The target is the calponin-homology (CH) domain of human Rho guanine nucleotide exchange factor 7.

Target sequence: MNSAEQTVTWLITLGVLESPKKTISDPEGFLQASLKDGVVLCRLLERLLPGTIEKVYPEPRSESECLSNIREFLRGCGASLRLELLFPPSQPPQHLVTTILLSASTFDANDLYQGQNFNKVLSSLVTLNKVTA

Starting antibody Fv, with heavy (HC) and light (LC) chains each numbered sequentially: VH: QVQLQQSGPRLVRPSQTLSLTCAISGDSISRRLLILSWIRQSPSRGLEWLGRTALRSGWINDYAVSVKSRITVNPDTSRNQFTLQLNSVTPEDTALYYCARFSVETIAFDIWGQGTLVTVSS VL: QSALTQPASVSGSPGQSITISCTGTSSDFGDNGFVSWYQQHPDKAPKVLLYEVNKRPSGVSSRFSGSKSGNTASLTISGLQAEDQADYHCSSYTYDFFAVFGGGTKLTVL

The two are predicted to dock like this:
């Protein structure tokens, strides 16, 4: 199972992505299309780190609303990283969450929306899946 | 818009407990990124950070060394508010008390309550 | 508890530039280097003016600028205006991110 298939399966298992009705022949293409409006990413971050997402267009109707959602995901990752750095846990490191958040903030909104560099998006999600398992 | 609304008595006698309340509107006290503080101001000491509360794996509190033995900050999730208790007050605790939100995105206190002037006097 | 050192007062004439200093120890600044500035008009709560040394929130004039060198931060107000007459407070953060405030500076516009 390739990285895109594993990521699709993971997001469905978490309940942030709906199961497709048909067999997926192009998992990477399906993933990009499913994430493009930013809603699934915001749901993912809220599931992993509750209380991080502030403003989401749940049914975005324009490019600008989709980009706003993707940027909200990226903003939430950055703010959560700052929280972890500013208030380091007294427990052992715990760096797992920090590593996740550093990885998740490596792409731009248009890497996803326009597909200009979807490999960055996929790599970030693969890392999130790996360290949250 | 997030707003902080303060309430509490303006006169407290020496040796008693000062109690103030800060109610939050436009946000939830249980939100992960919400860090809430008490800060006081007097002519002799200026602004003085007293302590904070935040929800991490459970509620955590941190207090300034100068008041740590006398201060308690309590969240109240059911009323979406948090309180300051300062025990055994003296006239040197006379000050204008603020609650404030600390933002991890800006590293600043970006929202302040209106202030409550508390006088400690016989 | 420690406090950052600010001049008690500064003054300037309309159109001039003024600078307010804010100095502490290494422990007052921790290893983080964050500095915020607050403007406080009479009978009002403080309002954040600058954060992260030199960044302005939305709605704050570009006449307000900040800098930091070592353990001294500076607020500069250019093109001084009458409404700039207020108290100005700096804040830094310890290693544990406890806030440390300066004593405040009263700015008088002549």
């Amino acid at each position: 199972m390739n990285s895109a298939e594993q990521t699709v399966t993971w997001l469905i298992t978490l309940g942030v992505l709906e199961s497709p009705k048909k067999t997926i022949s192009d998992p990477e293409g399906f993933l990009q299309a499913s994430l493009k409006d930013g809603v699934v990413l915001c749901r993912l971050l809220e599931r992993l780190l509750p209380g991080t997402i502030e403003k989401v267009y749940p049914e975005p109707r324009s490019e600008s609303e989709c980009l706003s959602n993707i940027r909200e995901f990226l903003r939430g990752c950055g703010a959560s990283l700052r929280l972890e750095l500013l208030f380091p846990p007294s427990q052992p490191p715990q760096h797992l969450v920090t590593t996740i958040l550093l990885s998740a903030s490596t792409f731009d909104a248009n890497d996803l929306y326009q597909g200009q560099n979807f490999n960055k998006v996929l790599s970030s999600l693969v890392t999130l899946n790996k360290v949250t398992a | 818009q997030v707003q902080l609304q303060q309430s509490g008595p303006r006169l407290v006698r020496p040796s008693q407990t000062l109690s103030l309340t800060c109610a939050i509107s436009g946000d939830s006290i249980s939100r992960r990124l919400l860090i809430l503080s008490w800060i006081r101001q007097s002519p002799s000491r200026g602004l003085e950070w007293l302590g904070r509360t935040a929800l991490r794996s459970g509620w955590i509190n941190d207090y300034a060394v100068s008041v740590k033995s006398r201060i308690t900050v309590n969240p109240d999730t059911s009323r979406n508010q948090f309180t300051l208790q300062l025990n055994s007050v003296t006239p040197e605790d006379t000050a204008l008390y603020y609650c404030a939100r600390f933002s991890v995105e800006t590293i600043a206190f970006d929202i302040w309550g209106q202030g409550t002037l508390v006088t400690v006097s016989s | 508890q420690s406090a950052l050192t600010q001049p008690a007062s500064v003054s300037g004439s309309p159109g001039q530039s003024i600078t307010i200093s804010c100095t502490g120890t290494s422990s007052d600044f921790g290893d983080n280097g964050f500095v915020s500035w607050y403007q406080q008009h009479p009978d009002k709560a403080p309002k954040v003016l600058l954060y992260e040394v030199n960044k302005r929130p939305s709605g704050v004039s570009s006449r307000f600028s900040g800098s930091k060198s070592g353990n001294t931060a500076s607020l500069t107000i250019s093109g001084l205006q009458a409404e700039d007459q207020a108290d100005y407070h700096c804040s830094s953060y310890t290693y544990d991110f406890f806030a440390v405030f300066g004593g405040g500076t009263k700015l008088t516009v002549l």

Every structure and binding outcome described here is predicted by computation rather than measured.

## Design 1: LC N32D and F34Y

The CDR-L1 replacements LC N32D and F34Y leave the ranking essentially unchanged. Position 32 makes no lasting contact as Asn or Asp, and either ring at 34 only grazes target Arg82. The starting design remains the running best.

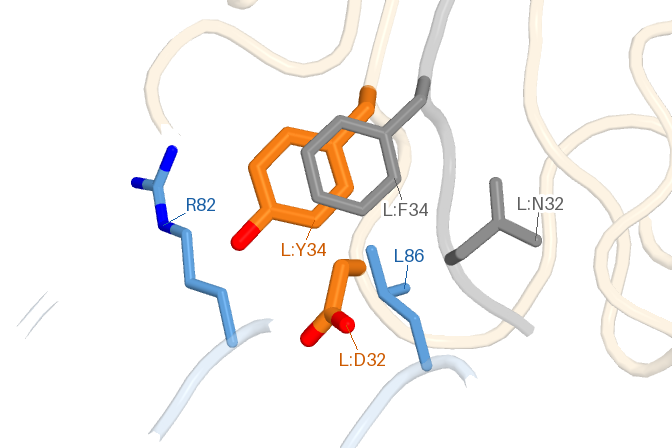
LC N32D and F34Y with target Arg82 and Leu86; in close-ups, old side chains are gray, new ones orange and target residues blue. Throughout, dashed lines are the polar contacts of just the one model drawn; the discussion ignores those that don't recur across predictions.

## Design 2: HC L33F and R56M

Combining HC L33F in CDR-H1 with R56M in CDR-H2 is strongly disfavored by the calculation. Leu33 originally rests against target Thr52, Ala79 and Leu83, while HC Arg56 pairs with target Glu84 and hydrogen-bonds to the target Phe87 backbone. No reliable pose emerges for the variant, so crowding by the ring and loss of the charge are only possible explanations.

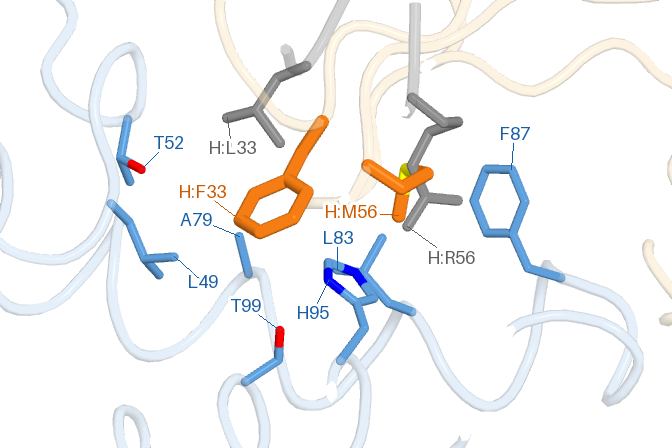
HC L33F and R56M with target residues including Thr52, Ala79, Leu83 and Phe87.

## Design 3: LC F34Y

Alone, LC F34Y is predicted to be harmless but no improvement, and is set aside. Even with the added hydroxyl, the ring only brushes target Arg82.

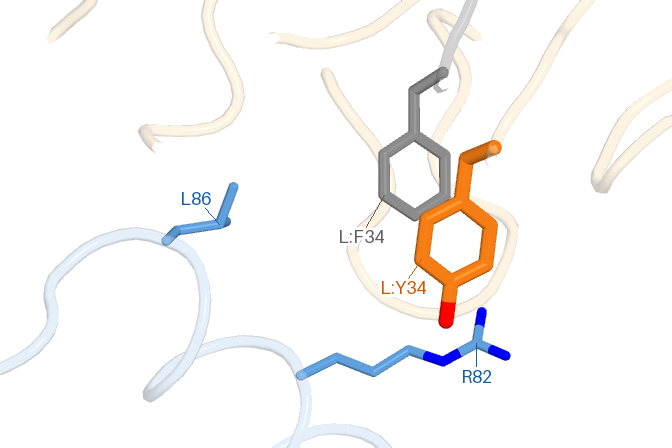
LC F34Y with target Arg82 and Leu86.

## Design 4: HC L34S

HC L34S in CDR-H1 ranks slightly better and becomes the running best. Leucine has no stable contact, whereas serine lightly touches target Glu54. Nearby, HC Arg32 gains a backbone hydrogen bond with target Gly51, and HC Arg31 loses its salt bridge to target Glu54. The small gain may reflect a resettled loop.

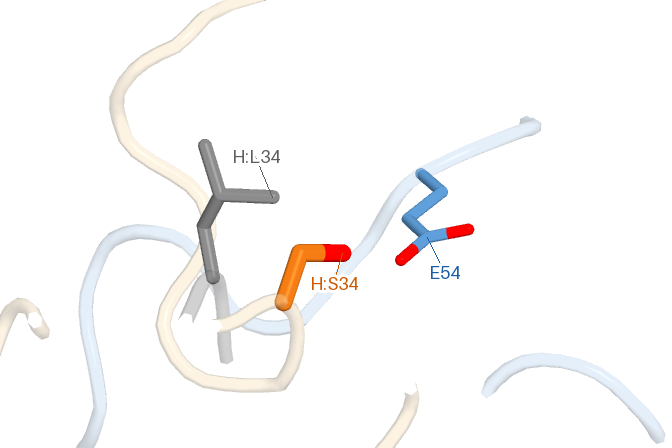
HC L34S with target Glu54.

## Design 5: HC R31N

HC R31N, in the same loop, underperforms the running best in silico. Arginine hydrogen-bonds to the backbone of target Ile53 and lies against target Glu54; asparagine offers only a hydrogen bond to that glutamate. A long, positive side chain may better suit this acidic spot.

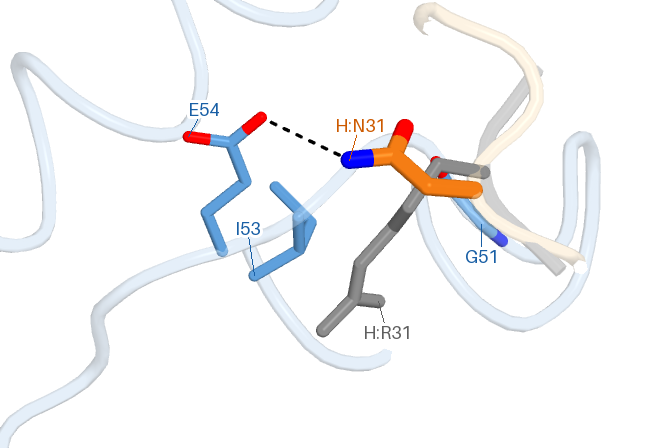
HC R31N with target Gly51, Ile53 and Glu54.

## Design 6: HC I35M and A54Y

Together, HC I35M in CDR-H1 and A54Y in CDR-H2 are predicted to stabilize the complex, and both are carried forward. Methionine meets target Phe87 as isoleucine does, and HC position 54 has no persistent contact before or after. The contacts do not explain the gain or assign it to either replacement.

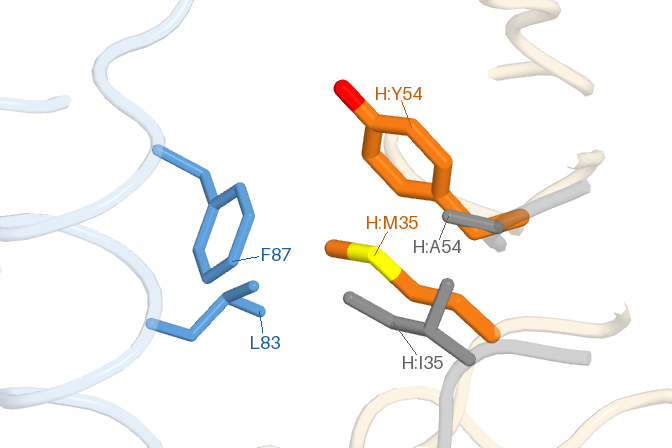
HC I35M and A54Y with target Leu83 and Phe87.

## Design 7: HC T106L

The calculation is indifferent to HC T106L in CDR-H3, which is not kept. Both side chains merely skim target Arg82, so the larger hydrophobic group apparently finds little to bury against.

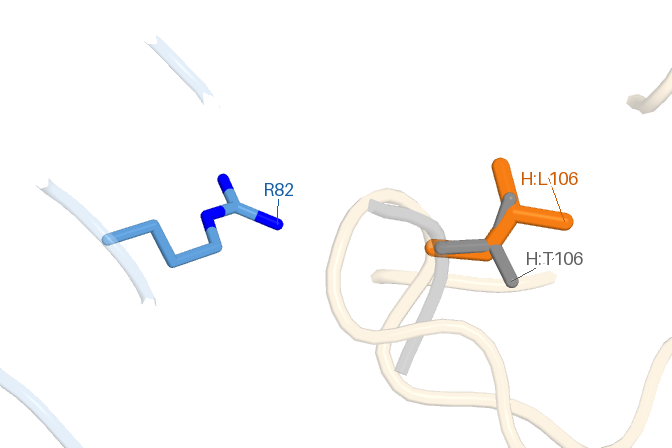
HC T106L with target Arg82.

## Design 8: HC R31H and R32T

With HC R31H and R32T, the design ranks far worse. His31 lies against target Glu54 but lacks arginine's hydrogen bond to the target Ile53 backbone. HC Thr32 still holds target Gly51, yet gives up the salt bridge to target Glu84 and contact with target Leu49. Lost reach and charge probably matter, though the two effects cannot be separated.

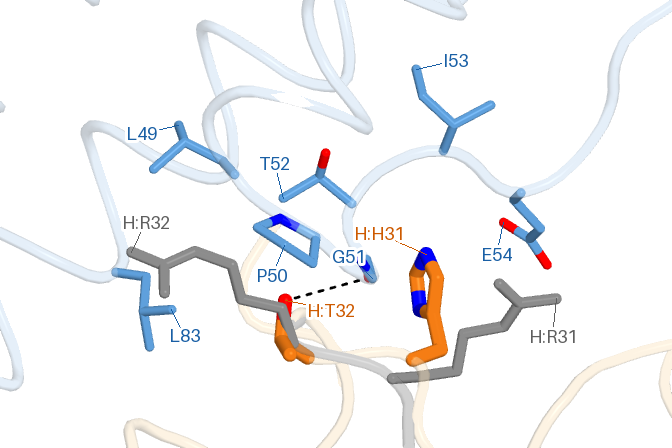
HC R31H and R32T with target Leu49 through Glu54 and Leu83.

## Design 9: LC F97S

LC F97S in CDR-L3 is predicted to be harmful. The phenyl ring covers target Leu86 and Phe87, whereas the small, polar serine engages neither. LC Tyr95 picks up contacts with target Leu85, Leu86 and Pro88, but these apparently fail to replace the lost hydrophobic packing.

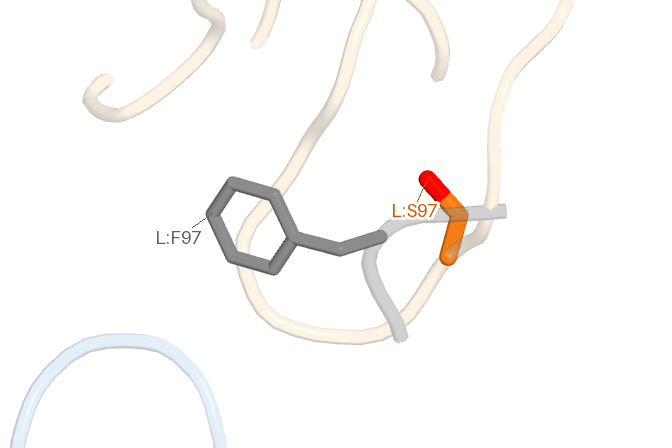
LC F97S, with the old binder overlaid on the new pose and no target residue near enough to draw.

## Design 10: LC D96K

LC D96K, a charge reversal in CDR-L3, ranks level with the running best and is dropped. Either residue only grazes target Phe87, and neither has a charged partner on the target, which may explain the tolerance.

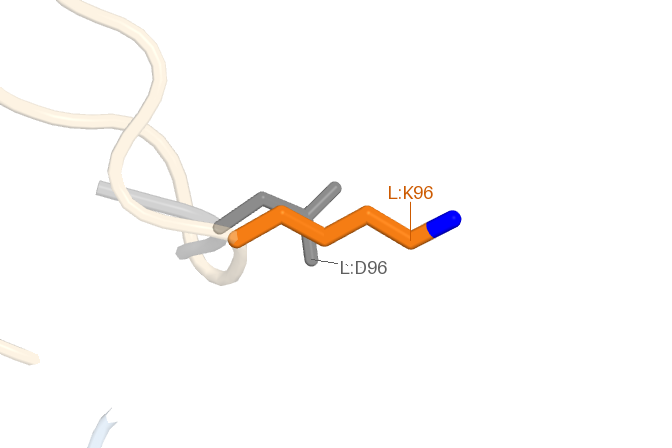
LC D96K, with no target residue near enough to draw.

## Design 11: HC M35I and LC F34Y

The reversion HC M35I, paired with LC F34Y, is predicted to destabilize the complex. Isoleucine still contacts target Phe87. In the running best, LC Phe34 leans on target Arg82 and Leu86, while tyrosine here just brushes the arginine. The neutral result of design 3 hints that losing the flexible methionine is the cost, but that comparison comes from a different background.

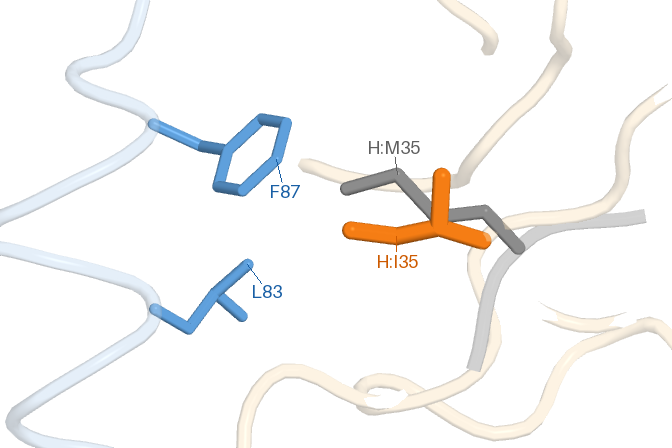
HC M35I with target Leu83 and Phe87.

## Design 12: LC Y93F

LC Y93F in CDR-L3 is neutral in silico and is not retained. Neither ring engages the target consistently. The salt bridges from HC Arg32 and Arg56 to target Glu84 vanish in this model without evident penalty, a caution against reading too much into individual contacts.

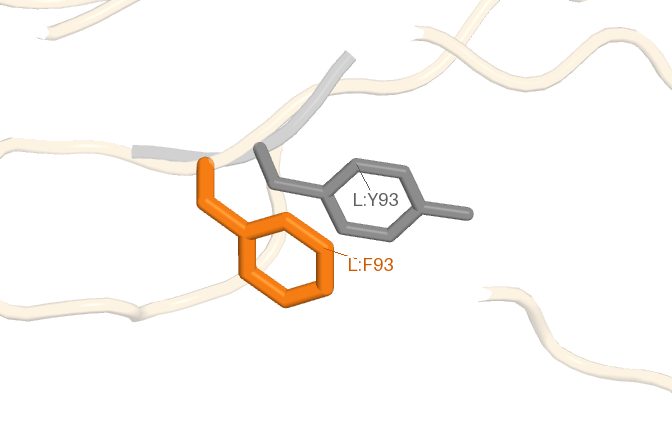
LC Y93F, with no target residue within drawing range.

## Design 13: HC R52T and E105Y

HC R52T in CDR-H2 plus E105Y in CDR-H3 underperforms by a wide margin in silico. Position 52 loses a faint contact with target Phe87. HC Tyr105 still lies against target Arg75 and Ala79 and adds a hydrogen bond to the target Thr52 backbone, but cannot reproduce glutamate's salt bridge to that arginine. The bridges to target Glu84 also disappear. Lost charge pairing is a plausible cause, though neither replacement is tested alone.

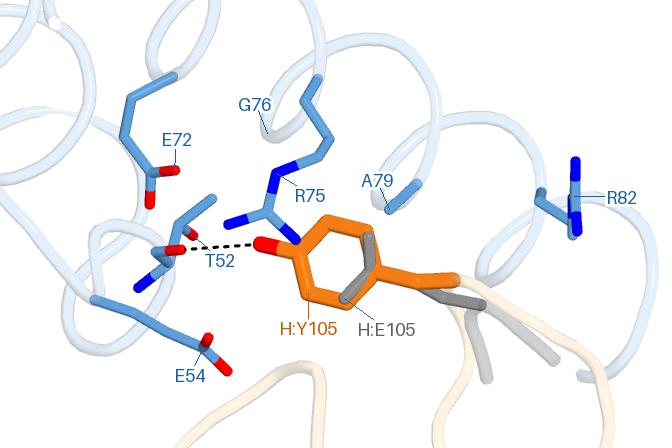
HC E105Y with target residues including Thr52, Arg75, Ala79 and Arg82.

## Design 14: HC S103R and LC F34Y

HC S103R in CDR-H3 plus LC F34Y outperforms the running best in silico and takes its place. Where serine has no regular partner, arginine forms a salt bridge with target Glu54, despite approaching the like-charged target Arg75. LC Tyr34 keeps the packing against target Leu86 but not Arg82. Since F34Y brings no gain in earlier designs, the new bridge is the likelier contributor, although it is not isolated.

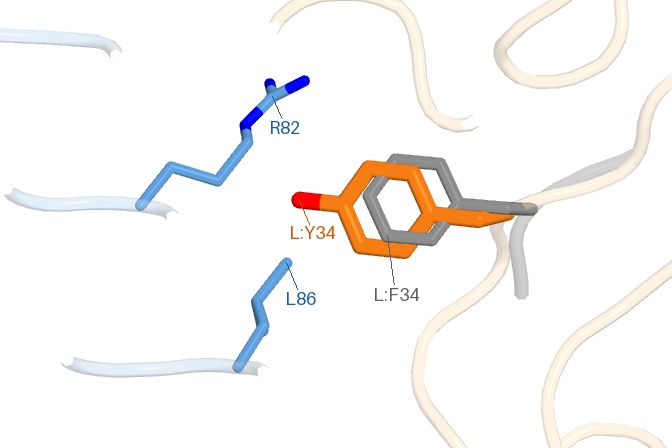
LC F34Y with target Arg82 and Leu86.

## Design 15: HC S30T and R31H

The CDR-H1 pair HC S30T and R31H is disfavored by the calculation. Position 30 loses a light touch on target Gly51. HC His31 hydrogen-bonds to the target backbone at Gly51 and Thr52 instead of Ile53, and packs more broadly. As in designs 5 and 8, arginine's charge or its Ile53 bond may be hard to replace.

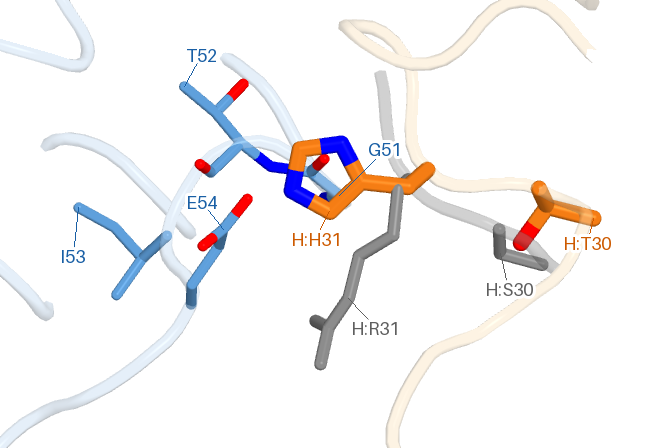
HC S30T and R31H with target Gly51, Thr52, Ile53 and Glu54.

## Design 16: LC Y95D

LC Y95D in CDR-L3 is predicted to be slightly helpful and joins the running best. Neither residue holds a target contact, so any benefit is probably indirect. Elsewhere, LC Tyr34 gains a hydrogen bond to target Arg82, and HC Glu105 regains contact with target Ala79.

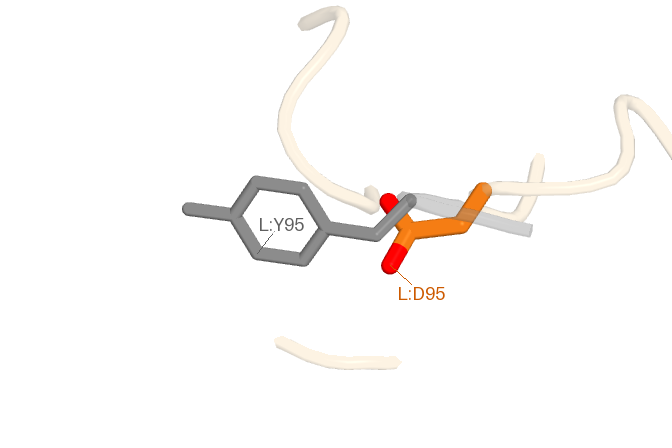
LC Y95D, with no target residue close enough to show.

## Design 17: LC N32D

LC N32D on its own ranks about the same, leaving the running best in place. Unlike asparagine, aspartate grazes target Leu86, but it finds no charged partner. The hydrogen bond from LC Tyr34 to target Arg82 and the contact of HC Phe102 with target Phe87 lapse at no clear cost.

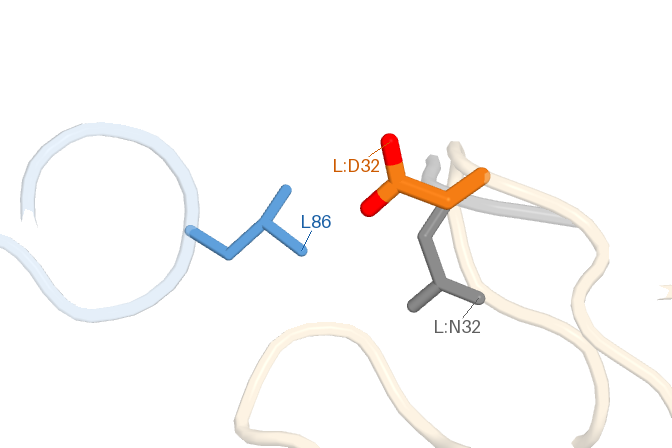
LC N32D with target Leu86.

## Overall result

Design 16 is the overall best, carrying HC L34S, I35M, A54Y and S103R with LC F34Y and Y95D. It ranks far better than the start, and its interface is predicted with moderate confidence.

Final sequence: VH: QVQLQQSGPRLVRPSQTLSLTCAISGDSISRRLSMLSWIRQSPSRGLEWLGRTYLRSGWINDYAVSVKSRITVNPDTSRNQFTLQLNSVTPEDTALYYCARFRVETIAFDIWGQGTLVTVSS VL: QSALTQPASVSGSPGQSITISCTGTSSDFGDNGYVSWYQQHPDKAPKVLLYEVNKRPSGVSSRFSGSKSGNTASLTISGLQAEDQADYHCSSYTDDFFAVFGGGTKLTVL

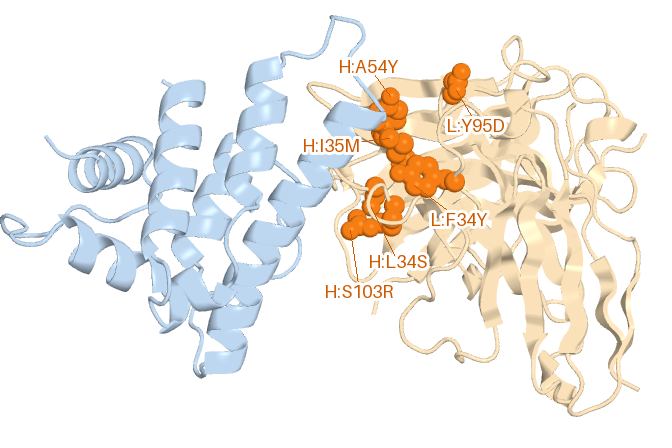
The final complex, with the target pale blue, the binder pale orange and side chains that differ from the start as orange spheres.

The predictions favor hydrophobic cover for the target's nonpolar patch. HC Leu33 and Val104 meet target Leu83, HC Met35 and Phe102 meet target Phe87, and the aromatic LC Tyr34 and Phe97 meet target Leu86.

Around this patch, they favor long side chains of complementary charge. HC Arg31 and Arg103 face target Glu54, HC Arg32 and Arg56 face target Glu84, HC Glu105 pairs with target Arg75, and LC Glu52 pairs with target Arg82. The replacements tried at HC 106 and LC 32, 93 and 96 make little difference.

The clearest changes to avoid, by these calculations, are a shorter, neutral residue at HC 31 and a small, polar one at LC 97. Removing the charges at HC 32, 56 or 105, or returning HC 35 to isoleucine, also looks risky, although that evidence comes only from paired replacements.